Scientist: A leucine on a strand, with tyrosines nearby, stands out in this site on the ABM domain-containing protein from Clavispora lusitaniae. The binder is an antibody Fv, numbered sequentially along each chain.

The target sequence is: MPPFTPYYAVVFVSKMNDLSDEDAKEYEELATRMSDLATTQSGYLGVDSVRDESKKGITVSYWADLDSIRHWKLNSDHTMARNQRARFYSYCSTKITKVERAYDFSN

The starting design is: VH: EVQLLESGGGLVQPGGSLRLSCAASGFTYIVLLMMWVRQAPGKGLEWVSGILVFTGKTVYADSVKGRFTISRDNSKNTLYLQMNSLRAEDTAVYYCAYNVYDKEKKDNISIWGQGTMVTVSS VL: DIQMTQSPSTLSASVGDRVTITCRASQSVYDSLAWYQQKPGKAPKLLIYKASNLESGVPSRFSGSGSGTEFTLTISSLQPDDFATYYCQQGILPRTFGQGTKVEIK

Predicted complex (target, then binder):
Amino acid sequence: MPPFTPYYAVVFVSKMNDLSDEDAKEYEELATRMSDLATTQSGYLGVDSVRDESKKGITVSYWADLDSIRHWKLNSDHTMARNQRARFYSYCSTKITKVERAYDFSN
Amino acid sequence: EVQLLESGGGLVQPGGSLRLSCAASGFTYIVLLMMWVRQAPGKGLEWVSGILVFTGKTVYADSVKGRFTISRDNSKNTLYLQMNSLRAEDTAVYYCAYNVYDKEKKDNISIWGQGTMVTVSS
Amino acid sequence: DIQMTQSPSTLSASVGDRVTITCRASQSVYDSLAWYQQKPGKAPKLLIYKASNLESGVPSRFSGSGSGTEFTLTISSLQPDDFATYYCQQGILPRTFGQGTKVEIK
Repeated sequence: MPPFTPYYAVVFVSKMNDLSDEDAKEYEELATRMSDLATTQSGYLGVDSVRDESKKGITVSYWADLDSIRHWKLNSDHTMARNQRARFYSYCSTKITKVERAYDFSN
Repeated sequence: EVQLLESGGGLVQPGGSLRLSCAASGFTYIVLLMMWVRQAPGKGLEWVSGILVFTGKTVYADSVKGRFTISRDNSKNTLYLQMNSLRAEDTAVYYCAYNVYDKEKKDNISIWGQGTMVTVSS
Repeated sequence: DIQMTQSPSTLSASVGDRVTITCRASQSVYDSLAWYQQKPGKAPKLLIYKASNLESGVPSRFSGSGSGTEFTLTISSLQPDDFATYYCQQGILPRTFGQGTKVEIK
């Protein structure tokens, strides 16, 4: 078996506010722009994302190295103004993790 | 030194099938996207299909959807293109290409094979 | 699919000329655009990635600019090795190429 090459997972956990129709539309536009921008970033591997009806969301993005994550964070902060997070989220957290092993299964 | 080598090209009748293979060797990169690009004689380049290595998600150009299937074998580091219901307009040189992440450059790079010829003719 | 339109389709030029090729996308592709050079019987060779970044080993006379929907490849002083066909490619999936620009000897 080939040796495992470590990579990184950025775990973003959030809870959305009850948004007005105007804020909900603006959020969807921003989220789409952020998603598109991420796919163009060097070292981007992929993403898994879900949000349930309680408005809790988990997004895990995958990156080749820490430099890739740092560049992405600078771009994402530049695209989304700092005060806009409080408009959309009542809670959010980001954890940067190193993936030392991975196992996949599919039917 | 990374090398991609395509195989499986040849002559086939319309409505027939072929399977292309792309063997990769010398890899020290993280592979992001494996893809097929074709070029009909005297024509431009056409992107055909790709597979995102990390998620396994496959994407197809509209011209081949439902007829072509891209797949890979992780254990052999091999990319495949199953081509069914072939038409004359599928006649082309088929290139294998990978997008990989180069940790030293901190950037993505592209690697290409030399191509394999597919001819669809009565 | 995102359509890519290159102009001109054919360009006649002399050694030493400044050559400009443009590529327009039907919708924004951000900076996710590459330029390729292809000579007859050979696989395409990457010149420029992410609109303006020069690939390793590519001469500095090649440069790229643009973002969003409009992109330009420039060869500042055309050399004999530069007579070839050039393609833009946008990197959003499914990817698409422009139709190509053939640069010929005047």

Colleague: That leucine is the target's Leu45, and the site also takes in neighbouring loops and helices. All the structures and binding effects here are model predictions, not experimental findings.

Scientist: Heavy-chain Tyr101, in CDR-H3, lies against target Ser42, Gly43, Ala64 and Asp65, and hydrogen bonds to Asp65 and Ser68. Does Tyr101 to Arg weaken binding?

Colleague: Yes, predicted binding is far worse, so tyrosine stays. The variant cannot be placed reliably on the target. Despite the nearby aspartates, a flexible, charged chain is probably a poor substitute for a flat ring here.

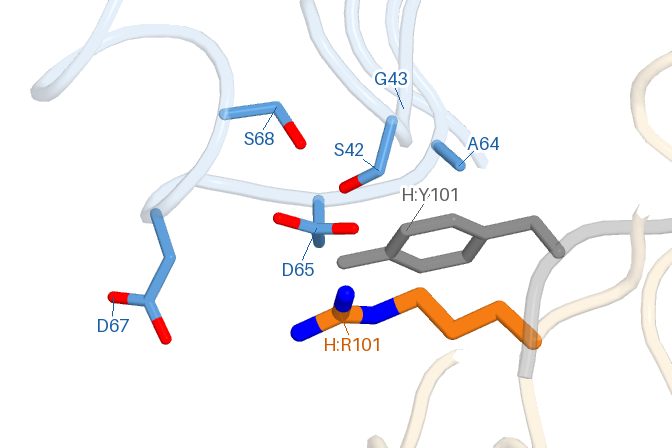
Heavy-chain Tyr101 to Arg, with the old side chain gray, the new one orange, and target residues including Gly43, Ala64 and Asp65 blue. The close-ups each come from a single predicted structure, whose polar contacts are dashed; a bond that most other predictions lack is treated as absent in the text.

Scientist: Heavy-chain Phe54, in CDR-H2, contacts target Tyr7, Leu45 and Tyr62. Might the Phe54 to Ile variant bind more poorly?

Colleague: No, it should bind better, and it becomes the parent sequence. Isoleucine keeps those partners, while heavy-chain Ile30 and Leu32 reach target Leu45 and heavy-chain Thr55 meets target Gly46. CDR-H3 gives up some contact with target Ser42, Asp67 and Ser68. The smaller side chain may let its neighbours settle closer to the strand.

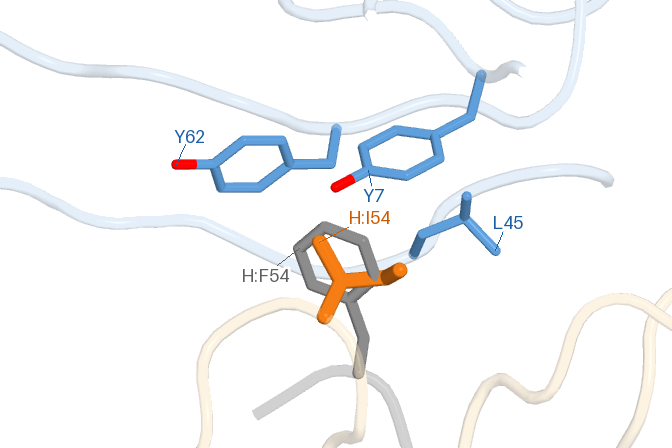
Heavy-chain Phe54 to Ile beside target Tyr7, Leu45 and Tyr62.

Scientist: Heavy-chain Leu32, in CDR-H1, now rests on target Leu45. What is the predicted effect of Leu32 to Ile?

Colleague: Positive, and the mutation is carried forward. Isoleucine still touches Leu45, and heavy-chain Asn108 gains a hydrogen bond to the backbone of target Gly43. Branching closer to the backbone may position the loops better, though the local contacts don't explain the gain.

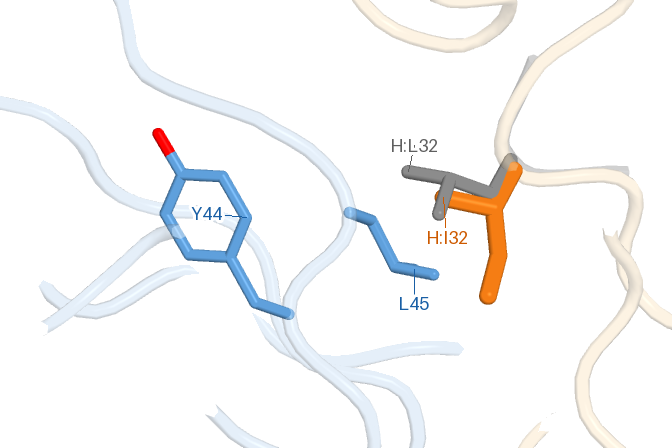
Heavy-chain Leu32 to Ile beside target Tyr44 and Leu45.

Scientist: Light-chain Tyr30, in CDR-L1, covers Asp36, Leu37 and Thr40 on a target helix. Does Tyr30 to Thr undermine what the parent sequence does well?

Colleague: Yes, the model expects weaker binding, and tyrosine is kept. Threonine only grazes Thr40, although light-chain Ile92 picks up Asp36. The short side chain probably cannot span the helix surface as the ring does.

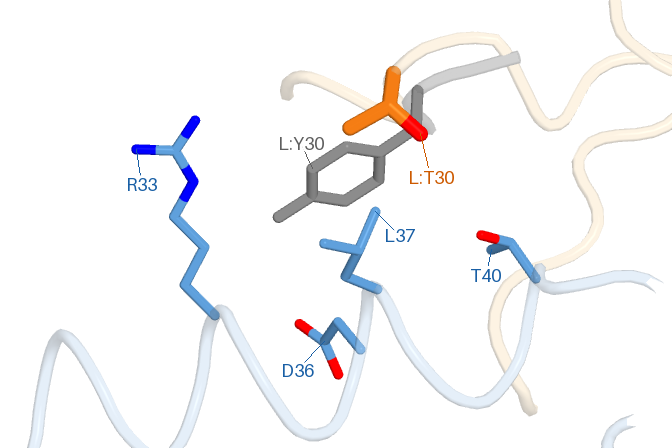
Light-chain Tyr30 to Thr beside target Arg33, Asp36, Leu37 and Thr40.

Scientist: In this parent sequence, heavy-chain Tyr101 touches target Gly43, Ala64 and Asp65, with a hydrogen bond to Asp65. Suppose I claim that Tyr101 to Phe makes a better binder. Do you agree?

Colleague: I disagree; it is predicted to be about equal, so it isn't adopted. Phenylalanine keeps the packing and loses the hydrogen bond. Set beside the arginine variant, this suggests that the ring matters more than its hydroxyl.

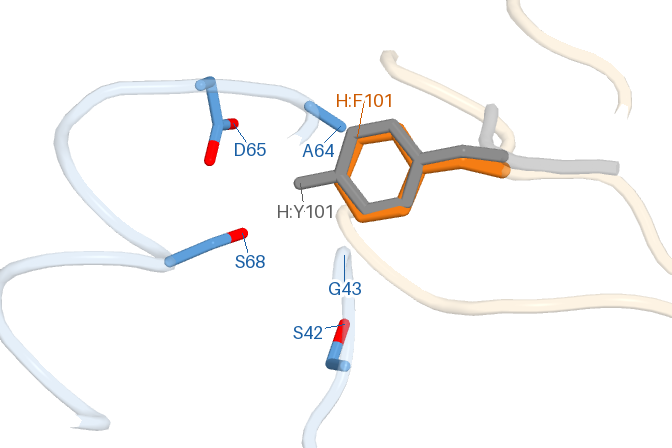
Heavy-chain Tyr101 to Phe with target Ser42, Gly43, Ala64, Asp65 and Ser68.

Scientist: Heavy-chain Asp107, in CDR-H3, hydrogen bonds to target Ser42. Is Asp107 to Pro an improvement or a regression?

Colleague: Neither; predicted binding is on par, and aspartate stays. Proline makes no lasting contact, and heavy-chain Asn108 loses its bond to target Gly43. However, heavy-chain Lys106 forms a salt bridge with target Asp65, and light-chain Lys50 bonds to the backbone of target Thr40. These exchanges may cancel out.

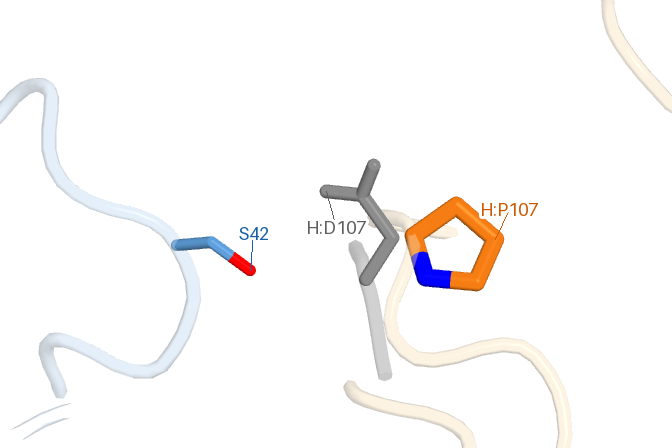
Heavy-chain Asp107 to Pro near target Ser42.

Scientist: Does heavy-chain Asp107 to Phe, replacing that same Ser42 partner, weaken binding?

Colleague: No, computed binding looks essentially unaffected, and the parent sequence stands. The ring only brushes target Ser42, and heavy-chain Lys106 again pairs with target Asp65. With two such different replacements tolerated, the aspartate's hydrogen bond seems dispensable.

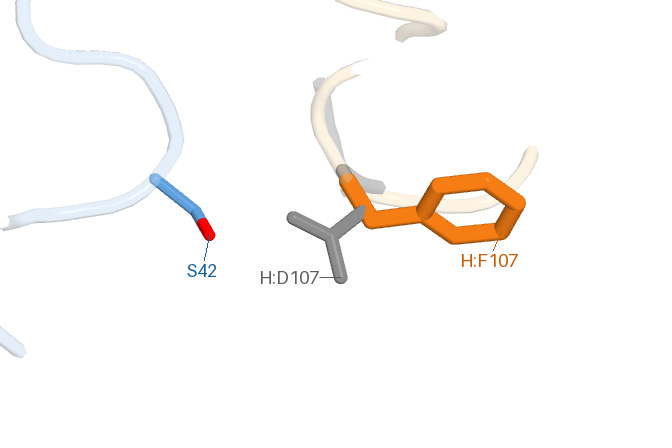
Heavy-chain Asp107 to Phe near target Ser42.

Scientist: Back to light-chain Tyr30, lying across target Asp36, Leu37 and Thr40. Might Tyr30 to Ala bind more poorly?

Colleague: Yes, poorer binding is expected, so it is set aside. Alanine scarcely reaches Leu37, and light-chain Ile92 again moves onto Asp36 without making up the loss. Both small replacements suggest that this position needs reach and surface area.

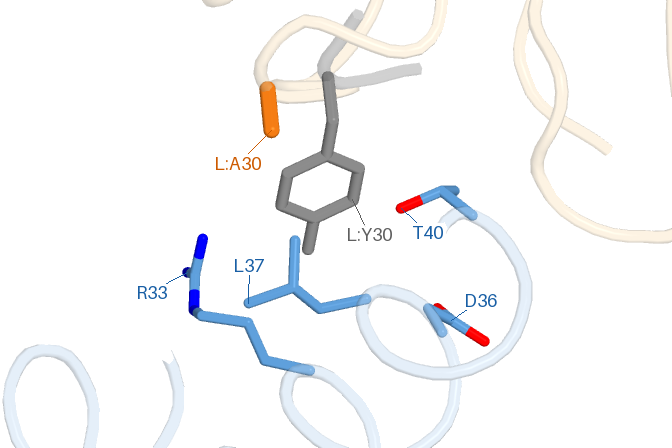
Light-chain Tyr30 to Ala beside target Arg33, Asp36, Leu37 and Thr40.

Scientist: Heavy-chain Lys103, in CDR-H3, skims target Thr5, Pro6 and Ala64. How would you sum up the effect of Lys103 to Met?

Colleague: Neutral in the prediction, and lysine remains. Methionine retains only a faint contact with Ala64. The position is probably too peripheral for its charge to matter much.

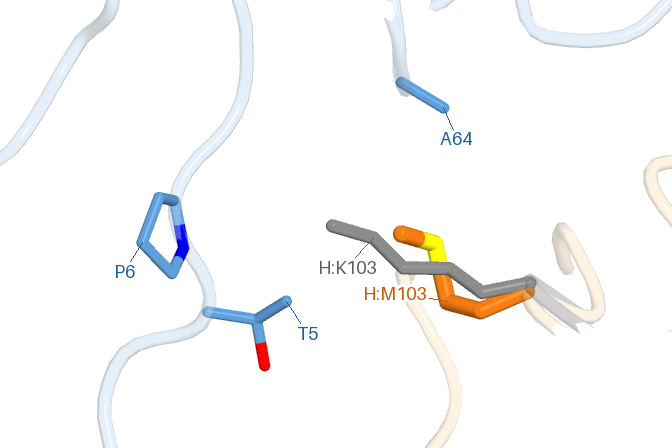
Heavy-chain Lys103 to Met near target Thr5, Pro6 and Ala64.

Scientist: Heavy-chain Ile54 sits against target Tyr7, Leu45 and Tyr62. With heavy-chain Ile32 now in place, does Ile54 to Phe undermine the parent sequence?

Colleague: Yes, modelled binding is worse, so isoleucine stays. Phenylalanine touches the same residues, but heavy-chain Thr55 loses contact with Tyr62. In both backgrounds, the ring's bulk seems to keep neighbouring residues off the target.

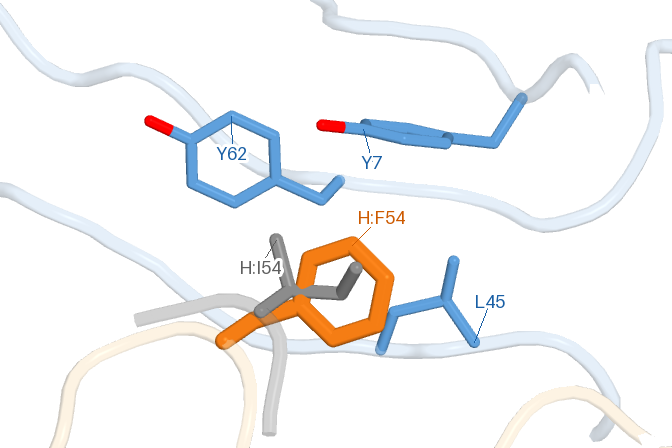
Heavy-chain Ile54 to Phe beside target Tyr7, Leu45 and Tyr62.

Scientist: Heavy-chain Leu52, in CDR-H2, makes only marginal contact with target Leu45. Say I claim that Leu52 to Trp binds better. Agree or disagree?

Colleague: Agree, it is predicted to bind better, and it becomes the parent sequence. Tryptophan spreads over target Tyr44, Leu45 and Gly46. Heavy-chain Lys57 also gains a hydrogen bond to the backbone of target Val47 and a salt bridge with target Asp48. Glycine has no side chain, so the broad indole probably fills space that leucine leaves open.

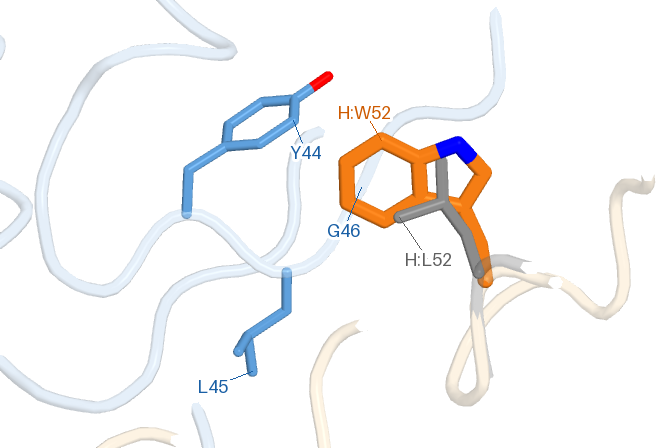
Heavy-chain Leu52 to Trp beside target Tyr44, Leu45 and Gly46.

Scientist: Light-chain Ser32, in CDR-L1, touches target Thr40. Is Ser32 to Leu a step forward or back?

Colleague: Neither; it performs on par in the model, and serine stays. Leucine extends to target Asp36 and Leu37 as well as Thr40, and heavy-chain Trp52 reaches target Thr39. The contacts don't explain why this wider coverage brings no gain.

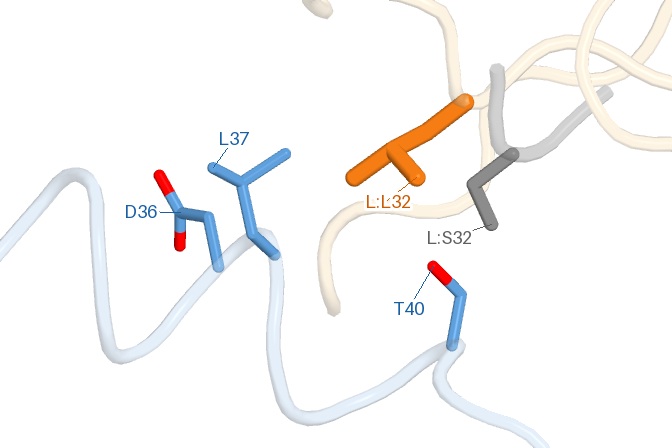
Light-chain Ser32 to Leu beside target Asp36, Leu37 and Thr40.

Scientist: Heavy-chain Lys106, in CDR-H3, forms a salt bridge with target Asp67. Does Lys106 to Gln weaken binding?

Colleague: No, predicted binding is about the same, and lysine is retained. Glutamine hydrogen bonds to Asp67 and adds a backbone hydrogen bond with target Ser42. Heavy-chain Tyr101 loses its contacts with target Ser42 and Ser68, which it has regained in this parent sequence. A neutral polar partner seems adequate for Asp67.

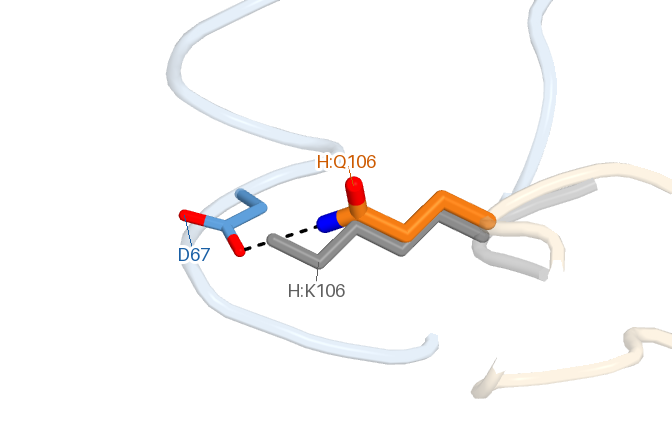
Heavy-chain Lys106 to Gln near target Asp67.

Scientist: Light-chain Ile92, in CDR-L3, now leans on target Asp36. Would you expect Ile92 to Leu to bind more poorly?

Colleague: No, binding should be similar, so the parent sequence is unchanged. Leucine keeps that contact, and heavy-chain Thr55 picks up target Asp48. The exact branching appears unimportant here.

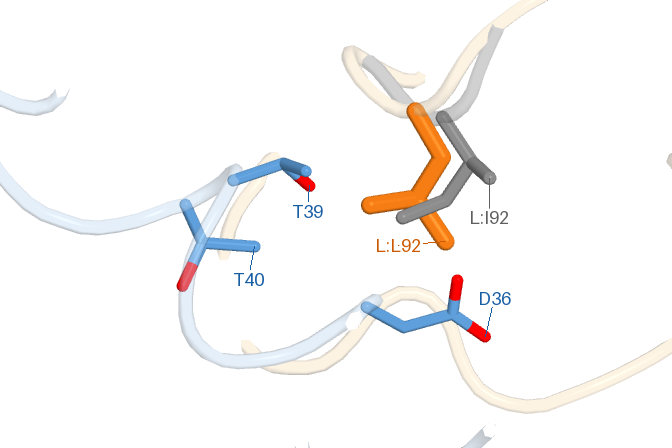
Light-chain Ile92 to Leu near target Asp36, Thr39 and Thr40.

Scientist: And, what is the effect of light-chain Ile92 to Gln, at that same contact with target Asp36?

Colleague: Neutral, as computed, and isoleucine stays. Glutamine also rests on Asp36, while heavy-chain Lys57 loses its salt bridge with target Asp48 and heavy-chain Tyr101 its bond to target Ser68. The position seems to accept polar and nonpolar side chains alike.

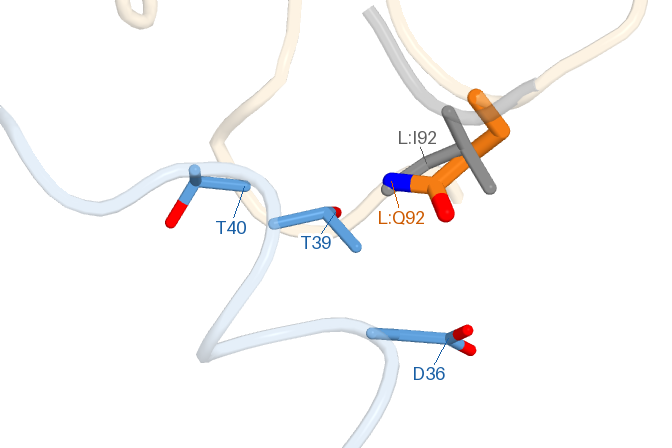
Light-chain Ile92 to Gln near target Asp36, Thr39 and Thr40.

Scientist: Heavy-chain Phe27, in CDR-H1, touches target Pro2. Does Phe27 to Tyr undermine the parent sequence?

Colleague: No, it keeps pace in the prediction, though it isn't carried forward. Tyrosine has no persistent contact with the target, so the touch on Pro2 probably contributes little.

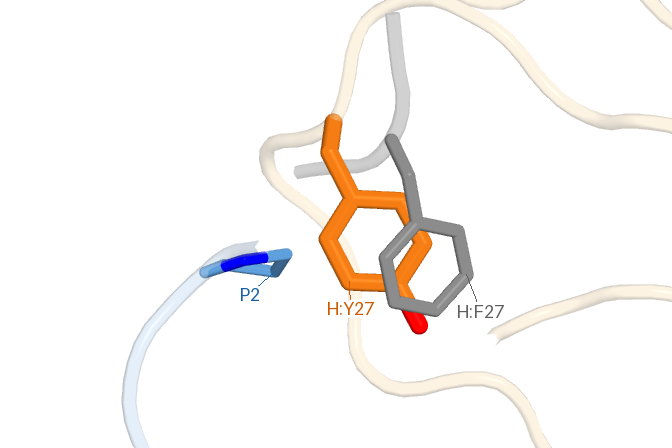
Heavy-chain Phe27 to Tyr near target Pro2.

Scientist: Which design comes out best overall?

Colleague: The one with heavy-chain Phe54 to Ile, Leu32 to Ile and Leu52 to Trp. It is predicted to bind far better than the starting design, with a confidently modelled interface.

Its sequence is: VH: EVQLLESGGGLVQPGGSLRLSCAASGFTYIVILMMWVRQAPGKGLEWVSGIWVITGKTVYADSVKGRFTISRDNSKNTLYLQMNSLRAEDTAVYYCAYNVYDKEKKDNISIWGQGTMVTVSS VL: DIQMTQSPSTLSASVGDRVTITCRASQSVYDSLAWYQQKPGKAPKLLIYKASNLESGVPSRFSGSGSGTEFTLTISSLQPDDFATYYCQQGILPRTFGQGTKVEIK

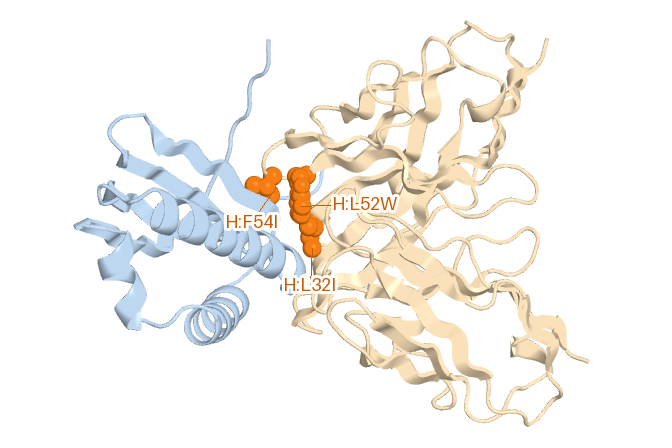
The whole final complex, with the target pale blue, the binder pale orange, and side chains that differ from the start as orange spheres.

Scientist: So what does this target want from a binder?

Colleague: The predictions favor well-fitted hydrophobic packing around target Leu45. That means isoleucine at heavy-chain 32, a broad tryptophan at heavy-chain 52 over target Tyr44 and Gly46, and a compact isoleucine at heavy-chain 54 against target Tyr7 and Tyr62. They also favor an aromatic ring at heavy-chain 101, over target Gly43 and Ala64, and a large side chain such as tyrosine at light-chain 30, against the target helix.

There is more freedom at heavy-chain 27, 103, 106 and 107 and light-chain 32 and 92, where the mutations tried make little predicted difference even when contacts come and go. The choices to avoid, on these predictions, are arginine at heavy-chain 101, phenylalanine at heavy-chain 54 and small residues at light-chain 30.